# Side-chain swaps in an antibody Fv against a bacterial acylphosphatase

Target, a bacterial acylphosphatase: MATTRAHIVVSGRVQGVFYRYSAVEEATRLGLSGWVKNLRDGRVEAVAEGERDAVERFVEWCRRGPPSAHVEKLDVDWEAPTGEFRGFETRY

Starting antibody Fv: VH: QVQLQESGPELVKPGASVKISCKASGYTFTSYLMSWVKQSNGKSLEWIGIINAKDGVTNYNQKFKGKATLTVDQASSTAYMQLNSLTSEDSAVYYCVRMDELDDALDYWGQGTTLTVSS VL: DIVLTQSPSSIYASLGERVTLTCKASQDVIKGLNWFQQKPGKSPKTLIYRIDILMDGVPSRFSGGGSGQDYSLTISSLEFEDIGIYYCLQASALPLTFGGGTRLEIK

Predicted structure:
């Protein structure tokens, strides 16, 4: 039961399609902590931390996004977990 | 100067439909979302749904699915809400509200459209 | 759904008095918290977004704060033009939800 952390950047038509709201729902369902935010350049950024299997499932969800999204690129960097987050939230 | 101008008051019979318009000016219409809000009895507020003015993508409050349909016309910078199968419970003031997704702000409100459903 | 509870439902205060309105959320961590004012017979006007950021043109006597489940709007010195109903709104989760409002009146 290894804990891991992913830093995720999603490119494409990913804002205005309720991506952040859906990401919070999905990450919460998976028991993950971290955050998601819209970047001013049109991308979506997230950090997800938790059980490795759950983080991997969240990354795969991010590759597709909600039904109205069109993901063109997904950048993932795996990082050391910090334990700093209590739940999964929207940031600004 | 951002302005949202809604269509005028409506008096309709039960079972009818109504289409409320919200004409936007003073900003780039396709760069924002448009939210719709119901205010009952001059106080109770309920979110109806959001539409992306750029591509018409919507998200509805489950309570209003089947009741409300949101559309946009980019050429006229106008958002629309159609309400179907009206009952007296639909009597309320309806607002369009611009939403800035980057800040999660409902920042500018229309003047409101009063809907009265009466037999 | 996230429930927002505003208390008290009415506040009576004197001109120049400091007034604090509260908004309590049913869940932690609401970052998309808005405050708006509705004067009698008028459409709403948003005062604050993201908990504590004032909209342009809003007088500096207004301020917002809070974290977790507990949020507040403060008017440092009440003016007659501040009479109306104040609502909180969360836009961090769908469906968007509103508080029940606090009516502010002059004693």
């Amino acid at each position: 039961m290894a804990t891991t952390r992913a830093h995720i950047v999603v490119s494409g038509r990913v804002q205005g399609v309720f991506y952040r709201y859906s990401a919070v729902e999905e990450a919460t369902r998976l028991g993950l902590s971290g955050w998601v935010k819209n970047l001013r350049d049109g991308r979506v950024e997230a950090v997800a931390e938790g059980e490795r299997d759950a983080v991997e499932r969240f990354v795969e969800w991010c590759r597709r996004g909600p039904p109205s999204a069109h993901v063109e690129k997904l950048d993932v960097d795996w990082e050391a977990p910090t334990g700093e987050f209590r739940g999964f939230e929207t940031r600004y | 100067q951002v302005q949202l101008q809604e269509s005028g008051p409506e008096l309709v019979k039960p079972g009818a439909s109504v289409k409320i318009s919200c004409k936007a000016s003073g900003y780039t219409f396709t760069s924002y979302l448009m939210s719709w809000v119901k205010q009952s009895n001059g106080k109770s507020l309920e979110w109806i749904g959001i539409i992306n003015a750029k591509d018409g993508v919507t998200n509805y409050n489950q309570k209003f699915k089947g009741k409300a349909t949101l559309t946009v016309d980019q050429a006229s910078s106008t958002a629309y809400m159609q309400l179907n199968s009206l009952t007296s419970e639909d009597s309320a003031v309806y607002y369009c509200v611009r939403m800035d997704e980057l800040d999660d702000a409902l920042d500018y409100w229309g003047q409101g459209t009063t809907l009265t459903v009466s037999s | 759904d996230i429930v927002l509870t505003q208390s008290p439902s009415s506040i009576y205060a004197s001109l120049g008095e400091r007034v604090t309105l509260t908004c309590k959320a049913s869940q932690d961590v609401i970052k998309g918290l808005n405050w708006f004012q509705q004067k009698p017979g008028k459409s709403p006007k948003t005062l604050i977004y993201r908990i504590d950021i004032l909209m342009d043109g809003v007088p500096s006597r207004f301020s917002g704060g809070g974290s977790g489940q507990d949020y507040s709007l403060t008017i440092s010195s009440l003016e007659f033009e501040d009479i109306g109903i104040y609502y909180c709104l969360q836009a961090s989760a769908l469906p968007l939800t509103f508080g029940g409002g606090t009516r502010l009146e002059i004693k």

The site comprises helix residues R20 and Y21, strand residues including N38, E89 and T90, and loop residues including R13, Q15 to F18, S68 and Y92. Target residues carry no prefix. Binder residues are marked H: (heavy) or L: (light) and numbered sequentially along each chain, not by an antibody scheme.

At the start, CDR-H2 lies against R13, G16, F18 and S68, while CDR-H3 reaches G16, R20, Y21 and Y92. The light chain meets Y21, R86, E89 and Y92. Each step makes one swap in the parent, the best design so far.

Nothing here was assayed; all structures and effects on binding are model predictions.

## 1. H:D104N

Variant H:D104N is predicted to be strongly affinity-lowering. In the parent, this CDR-H3 aspartate forms a salt bridge with R20, hydrogen-bonds to Y21 and Y92, and rests against Y92. Asparagine has nearly the same shape but no charge, and the variant cannot be placed on the target with confidence. The charge probably matters, although the uncertain structure cannot show which contacts fail. The parent stays.

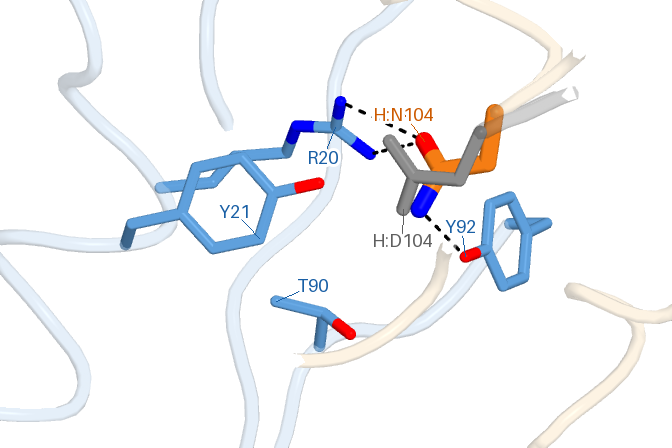
H:D104N with R20, Y21, T90 and Y92, showing the old side chain in gray, the new one in orange and target residues in blue. Throughout, dashed lines are the polar contacts of just the one model drawn; the discussion ignores those that don't recur across predictions.

## 2. H:L102S

Computed for H:L102S: much weaker binding to the target. The CDR-H3 leucine only grazes Q15, N38, L39, R40 and Y92, yet the serine variant has no reliable bound structure. Such light contacts do not explain so large a loss. Serine may be too short to occupy this space, or may alter the shape of the loop. The swap is dropped.

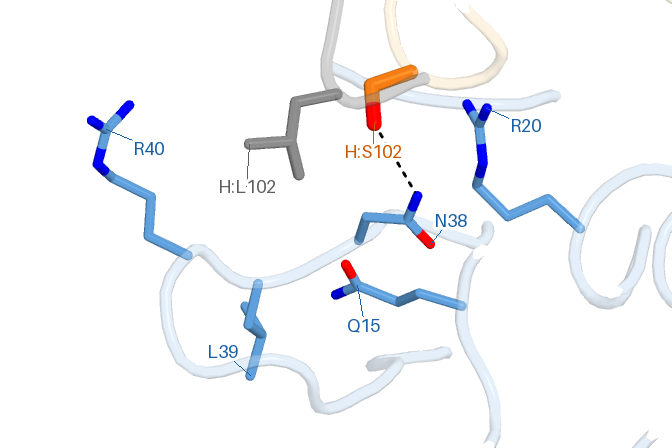
H:L102S with target residues Q15, R20, N38, L39 and R40.

## 3. L:L96Y

The L:L96Y variant shows better predicted binding. Leucine at this CDR-L3 position hardly reaches Y21, whereas tyrosine packs against it and forms a hydrogen bond with it. Nearby, H:L33 and L:L94 both gain contact with F18. The larger, aromatic side chain appears to fill out the interface around these two target rings. This variant becomes the parent.

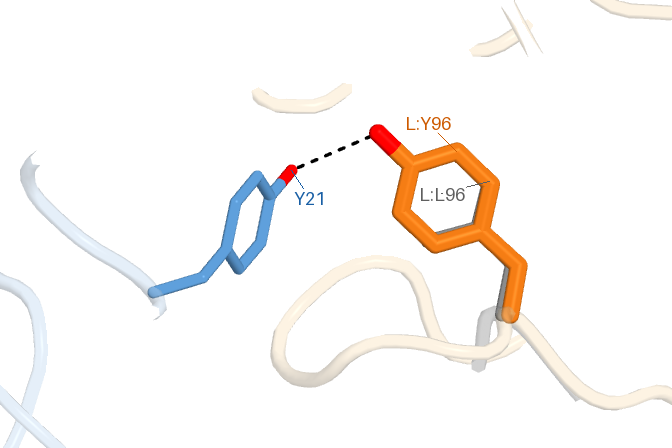
L:L96Y with target residue Y21.

## 4. H:D104T

The H:D104T mutant is expected to bind the target far less avidly than the parent. Threonine offers a hydroxyl for hydrogen bonding but cannot replace the aspartate's salt bridge with R20, and its branched side chain may fit poorly beside Y21 and Y92. As with asparagine, no trustworthy complex emerges, so these reasons remain inferences. Aspartate is retained.

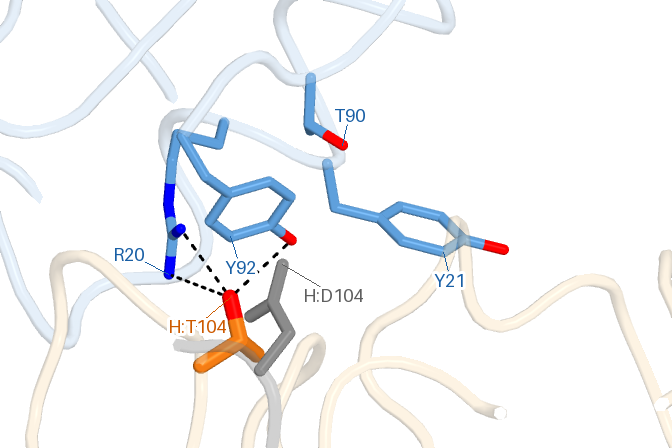
H:D104T with target residues R20, Y21, T90 and Y92.

## 5. H:D55Y

With H:D55Y, binding to the target rises, per the model. The CDR-H2 aspartate forms a salt bridge with R13; tyrosine gives this up and packs against the same arginine. An aromatic face can lie along an arginine side chain and interact with its positive charge, which may be worth more here than an ion pair competing with water. The swap is carried forward alongside L:L96Y.

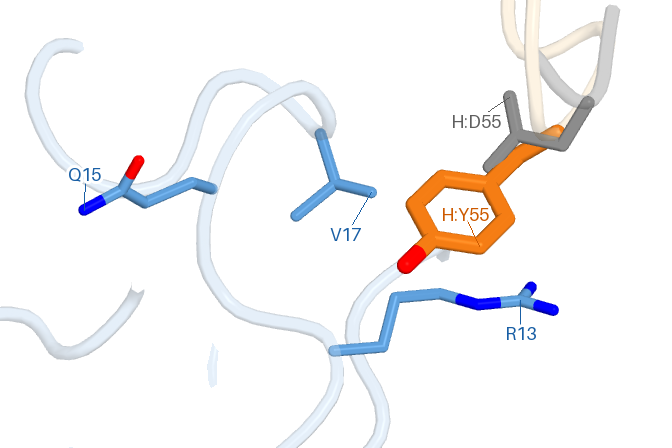
H:D55Y with target residues R13, Q15 and V17.

## 6. H:Y55H

Introducing H:Y55H is predicted to lower binding to the target. Histidine still lies against R13, so the type of contact does not distinguish it from tyrosine. Its ring is smaller and more polar, and is plausibly a poorer partner for a cation. The parent keeps tyrosine.

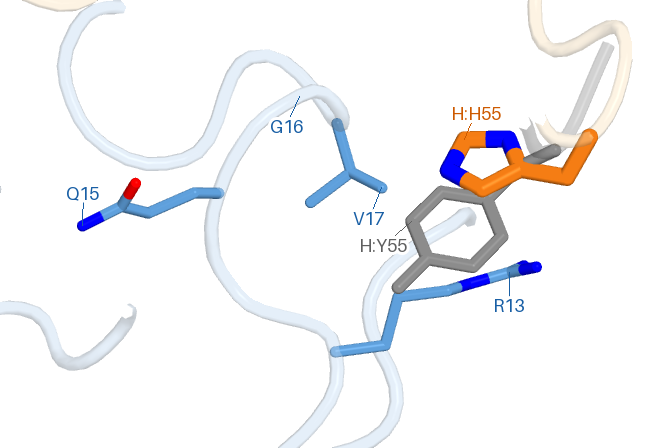
H:Y55H with target residues R13, Q15, G16 and V17.

## 7. H:Y55S

Variant H:Y55S is modelled as affinity-lowering. Serine keeps a hydroxyl but has neither the ring nor the reach of tyrosine, and packing against R13 dwindles to a glancing touch. This supports the view that the position benefits from a broad surface against the arginine. The parent is unchanged.

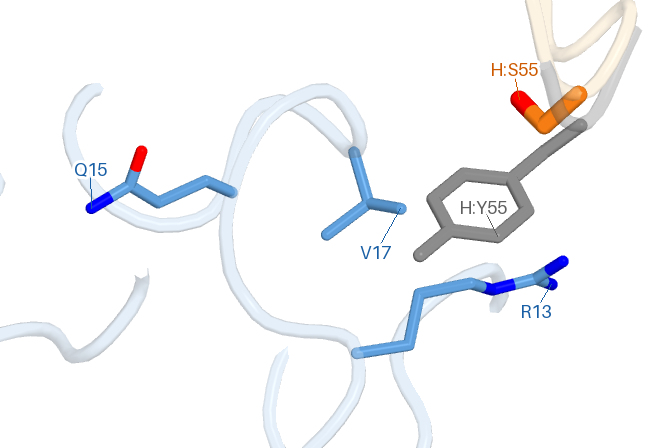
H:Y55S with target residues R13, Q15 and V17.

## 8. L:L94F

Computed for L:L94F: weaker binding to the target. The CDR-L3 leucine sits against F18 and Y21. Phenylalanine touches both as well, and L:I30 gains contact with E89, so the contacts give no clear cause for the decline. A rigid ring may suit the space beside the two target aromatics less well than leucine does. The swap is not kept.

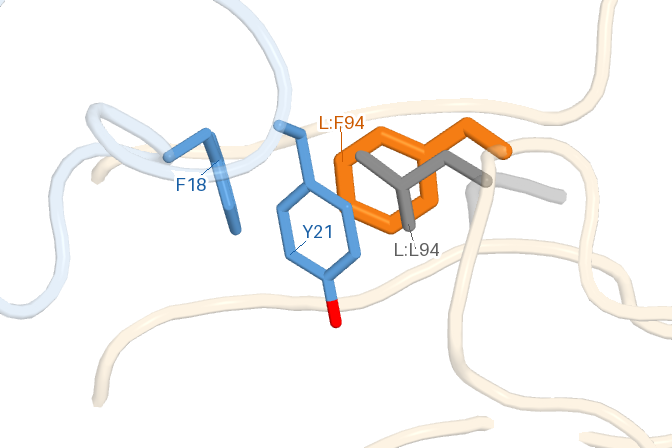
L:L94F with target residues F18 and Y21.

## 9. H:D104S

The H:D104S variant shows poorer predicted binding. In the current parent, the aspartate pairs with R20 and both hydrogen-bonds to and packs against Y92. Serine preserves the Y92 contacts but loses the salt bridge, and H:V57 loses contact with V17.

The penalty is milder than with asparagine or threonine, although those were made in earlier parents. All three remove the negative charge, which points to the pairing with R20 as the feature they cannot supply. Aspartate stays.

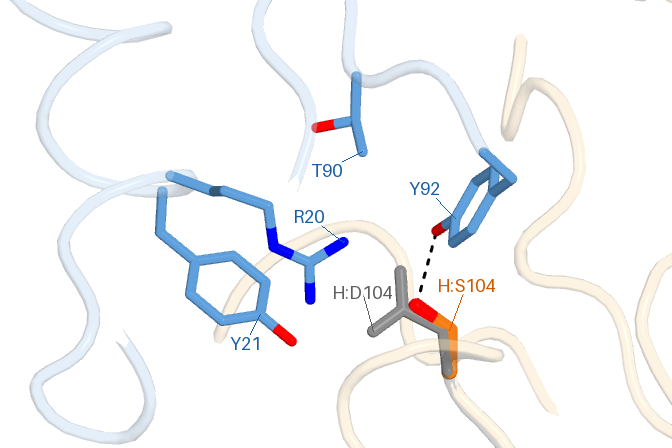
H:D104S with target residues R20, Y21, T90 and Y92.

## 10. L:R50F

The L:R50F mutant is expected to bind the target less avidly than the parent. The CDR-L2 arginine lies against Y92, as does the phenylalanine replacing it, and L:I30 gains contact with E89. The contacts alone do not account for the loss. One possibility is that the tyrosine ring prefers a cation to a neutral ring, mirroring the pairing of H:Y55 with R13. Arginine is retained.

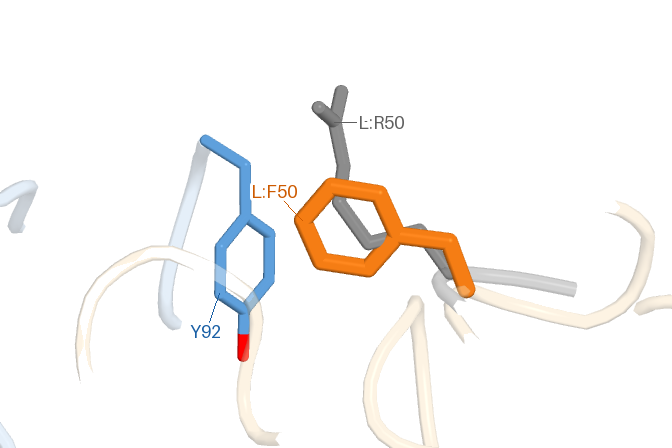
L:R50F with target residue Y92.

## 11. L:S92F

With L:S92F, binding to the target drops, per the model. The CDR-L3 serine only brushes Y21 and Y92. Phenylalanine, despite its size, only brushes Y21 and T90, while L:I30 again picks up E89. The cause is not evident from these contacts, though a large hydrophobic group that finds nothing firm to rest on may bring cost without return. The parent stands.

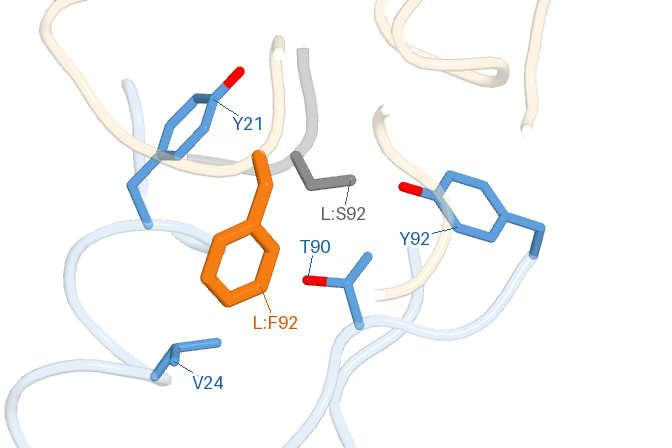
L:S92F with target residues Y21, V24, T90 and Y92.

## 12. H:L102Q

Introducing H:L102Q is predicted to raise binding to the target. Leucine's faint contacts with Q15, N38, L39, R40 and Y92 give way to a hydrogen bond from glutamine to Q15. These surroundings are largely polar, and glutamine has both the length to reach them and an amide to engage them. Given the result with serine, polarity seems to help only with enough reach. The swap joins L:L96Y and H:D55Y in the new parent.

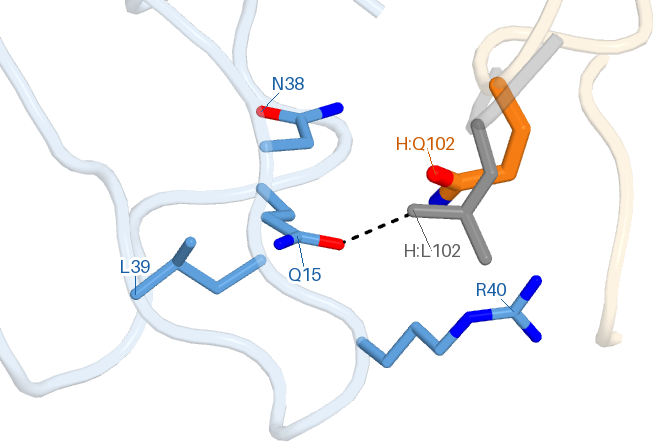
H:L102Q with target residues Q15, N38, L39 and R40.

## 13. H:Y55R

Variant H:Y55R is predicted to be strongly affinity-lowering. Like tyrosine, arginine packs against R13, but it brings a positive charge close to the target's own. L:L94 also loses contact with F18. Repulsion is the likely reason that this swap costs more than histidine or serine did, and bulk alone evidently does not suffice. Tyrosine stays.

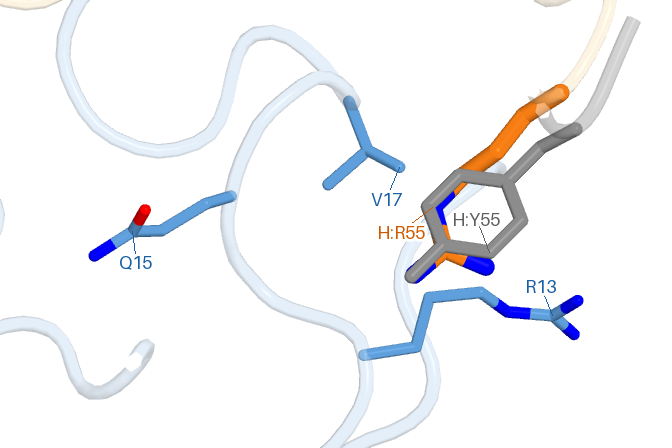
H:Y55R with target residues R13, Q15 and V17.

## 14. L:G32E

Computed for L:G32E: weaker binding to the target. The CDR-L1 glycine scarcely meets Y92. Glutamate packs against it and hydrogen-bonds to T90 and Y92, and L:K31 gains a hydrogen bond to the T90 backbone. However, the hydrogen bond from H:D104 to Y21, present in this parent, disappears. Placing a second carboxylate by Y92 may disturb the aspartate's arrangement, or cost more in lost hydration than the new bonds repay. Glycine is kept.

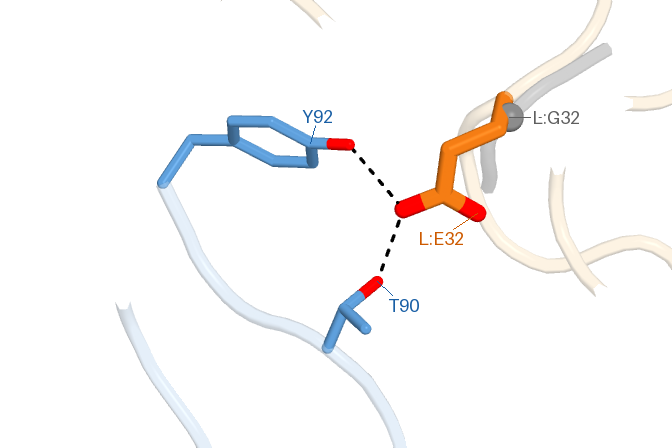
L:G32E with target residues T90 and Y92.

## 15. L:Y96F

The L:Y96F variant shows essentially unchanged predicted binding. Removing the hydroxyl eliminates this residue's hydrogen bond to Y21 but leaves the ring packed against it. The backbone hydrogen bond from L:A91 to Y21 also goes, while H:D104 gains packing on Y21. This suggests that the benefit in step 3 comes mainly from the ring. With no clear gain, the parent keeps tyrosine.

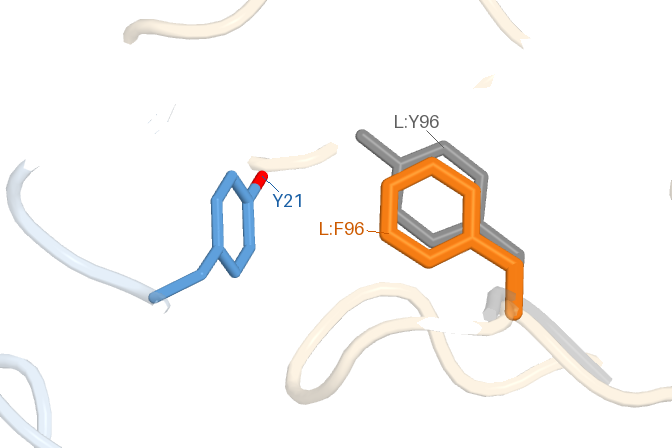
L:Y96F with target residue Y21.

## 16. H:L33P

The H:L33P mutant is expected to bind the target far less avidly than the parent. The CDR-H1 leucine packs against F18, whereas proline makes no lasting target contact. H:N52 gains packing on G16, but CDR-H3 loses the hydrogen bonds from H:E101 to the G16 backbone and from H:Q102 to Q15. Proline restricts the backbone and lacks an amide hydrogen, so it may distort the neighboring loops as well as uncover F18. The swap is dropped.

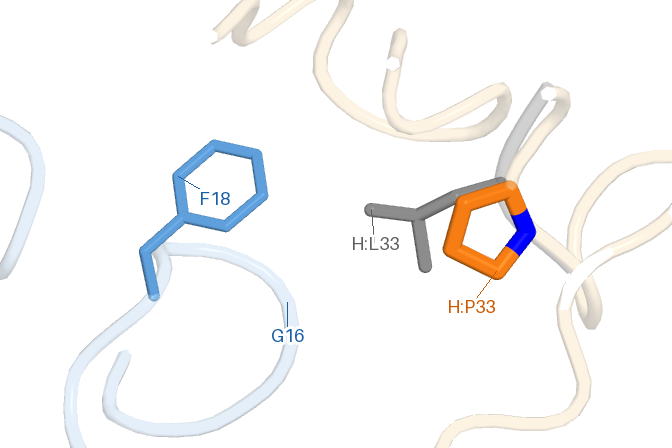
H:L33P with target residues G16 and F18.

## Final design

The best design comes from step 12 and carries L:L96Y, H:D55Y and H:L102Q. It is predicted to bind far better than the start, and its interface is modelled with confidence.

Final Fv: VH: QVQLQESGPELVKPGASVKISCKASGYTFTSYLMSWVKQSNGKSLEWIGIINAKYGVTNYNQKFKGKATLTVDQASSTAYMQLNSLTSEDSAVYYCVRMDEQDDALDYWGQGTTLTVSS VL: DIVLTQSPSSIYASLGERVTLTCKASQDVIKGLNWFQQKPGKSPKTLIYRIDILMDGVPSRFSGGGSGQDYSLTISSLEFEDIGIYYCLQASALPYTFGGGTRLEIK

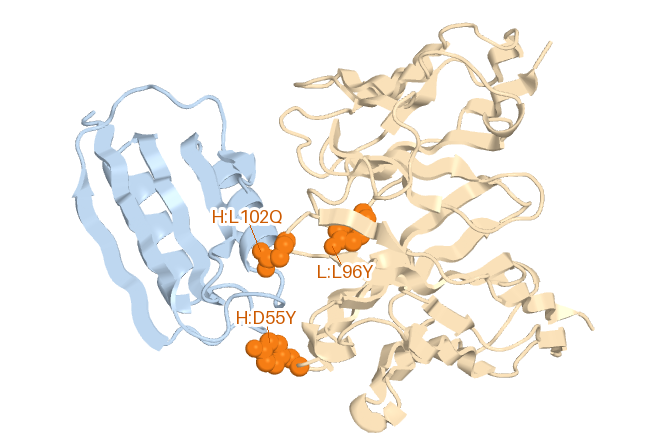
The whole final complex, with the target in pale blue, the binder in pale orange and side chains that differ from the start as orange spheres.

## What the predictions favor

The predictions favor aspartate at H:104, paired with R20 and hydrogen-bonded to Y21 and Y92; every neutral replacement tried fares worse. R13 is best served by tyrosine at H:55, ahead of aspartate, histidine, serine and especially arginine. H:102 suits a long polar side chain that reaches Q15.

Around F18 and Y21, the preference is for an aromatic ring at L:96, with or without a hydroxyl, and leucines at H:33 and L:94. Beside Y92, it is for arginine at L:50, with glycine at L:32 and serine at L:92. The modelled interface also rests on positions never varied: H:I50, H:V57 and H:N59 on F18, H:N52 and H:E101 at the G16 backbone, and L:K31 paired with E89.

The predictions disfavor positive charge facing R13, loss of the negative charge facing R20, serine at H:102 and proline at H:33. They also weigh against phenylalanine at L:50, L:92 or L:94 and glutamate at L:32, where added contacts do not translate into better computed binding.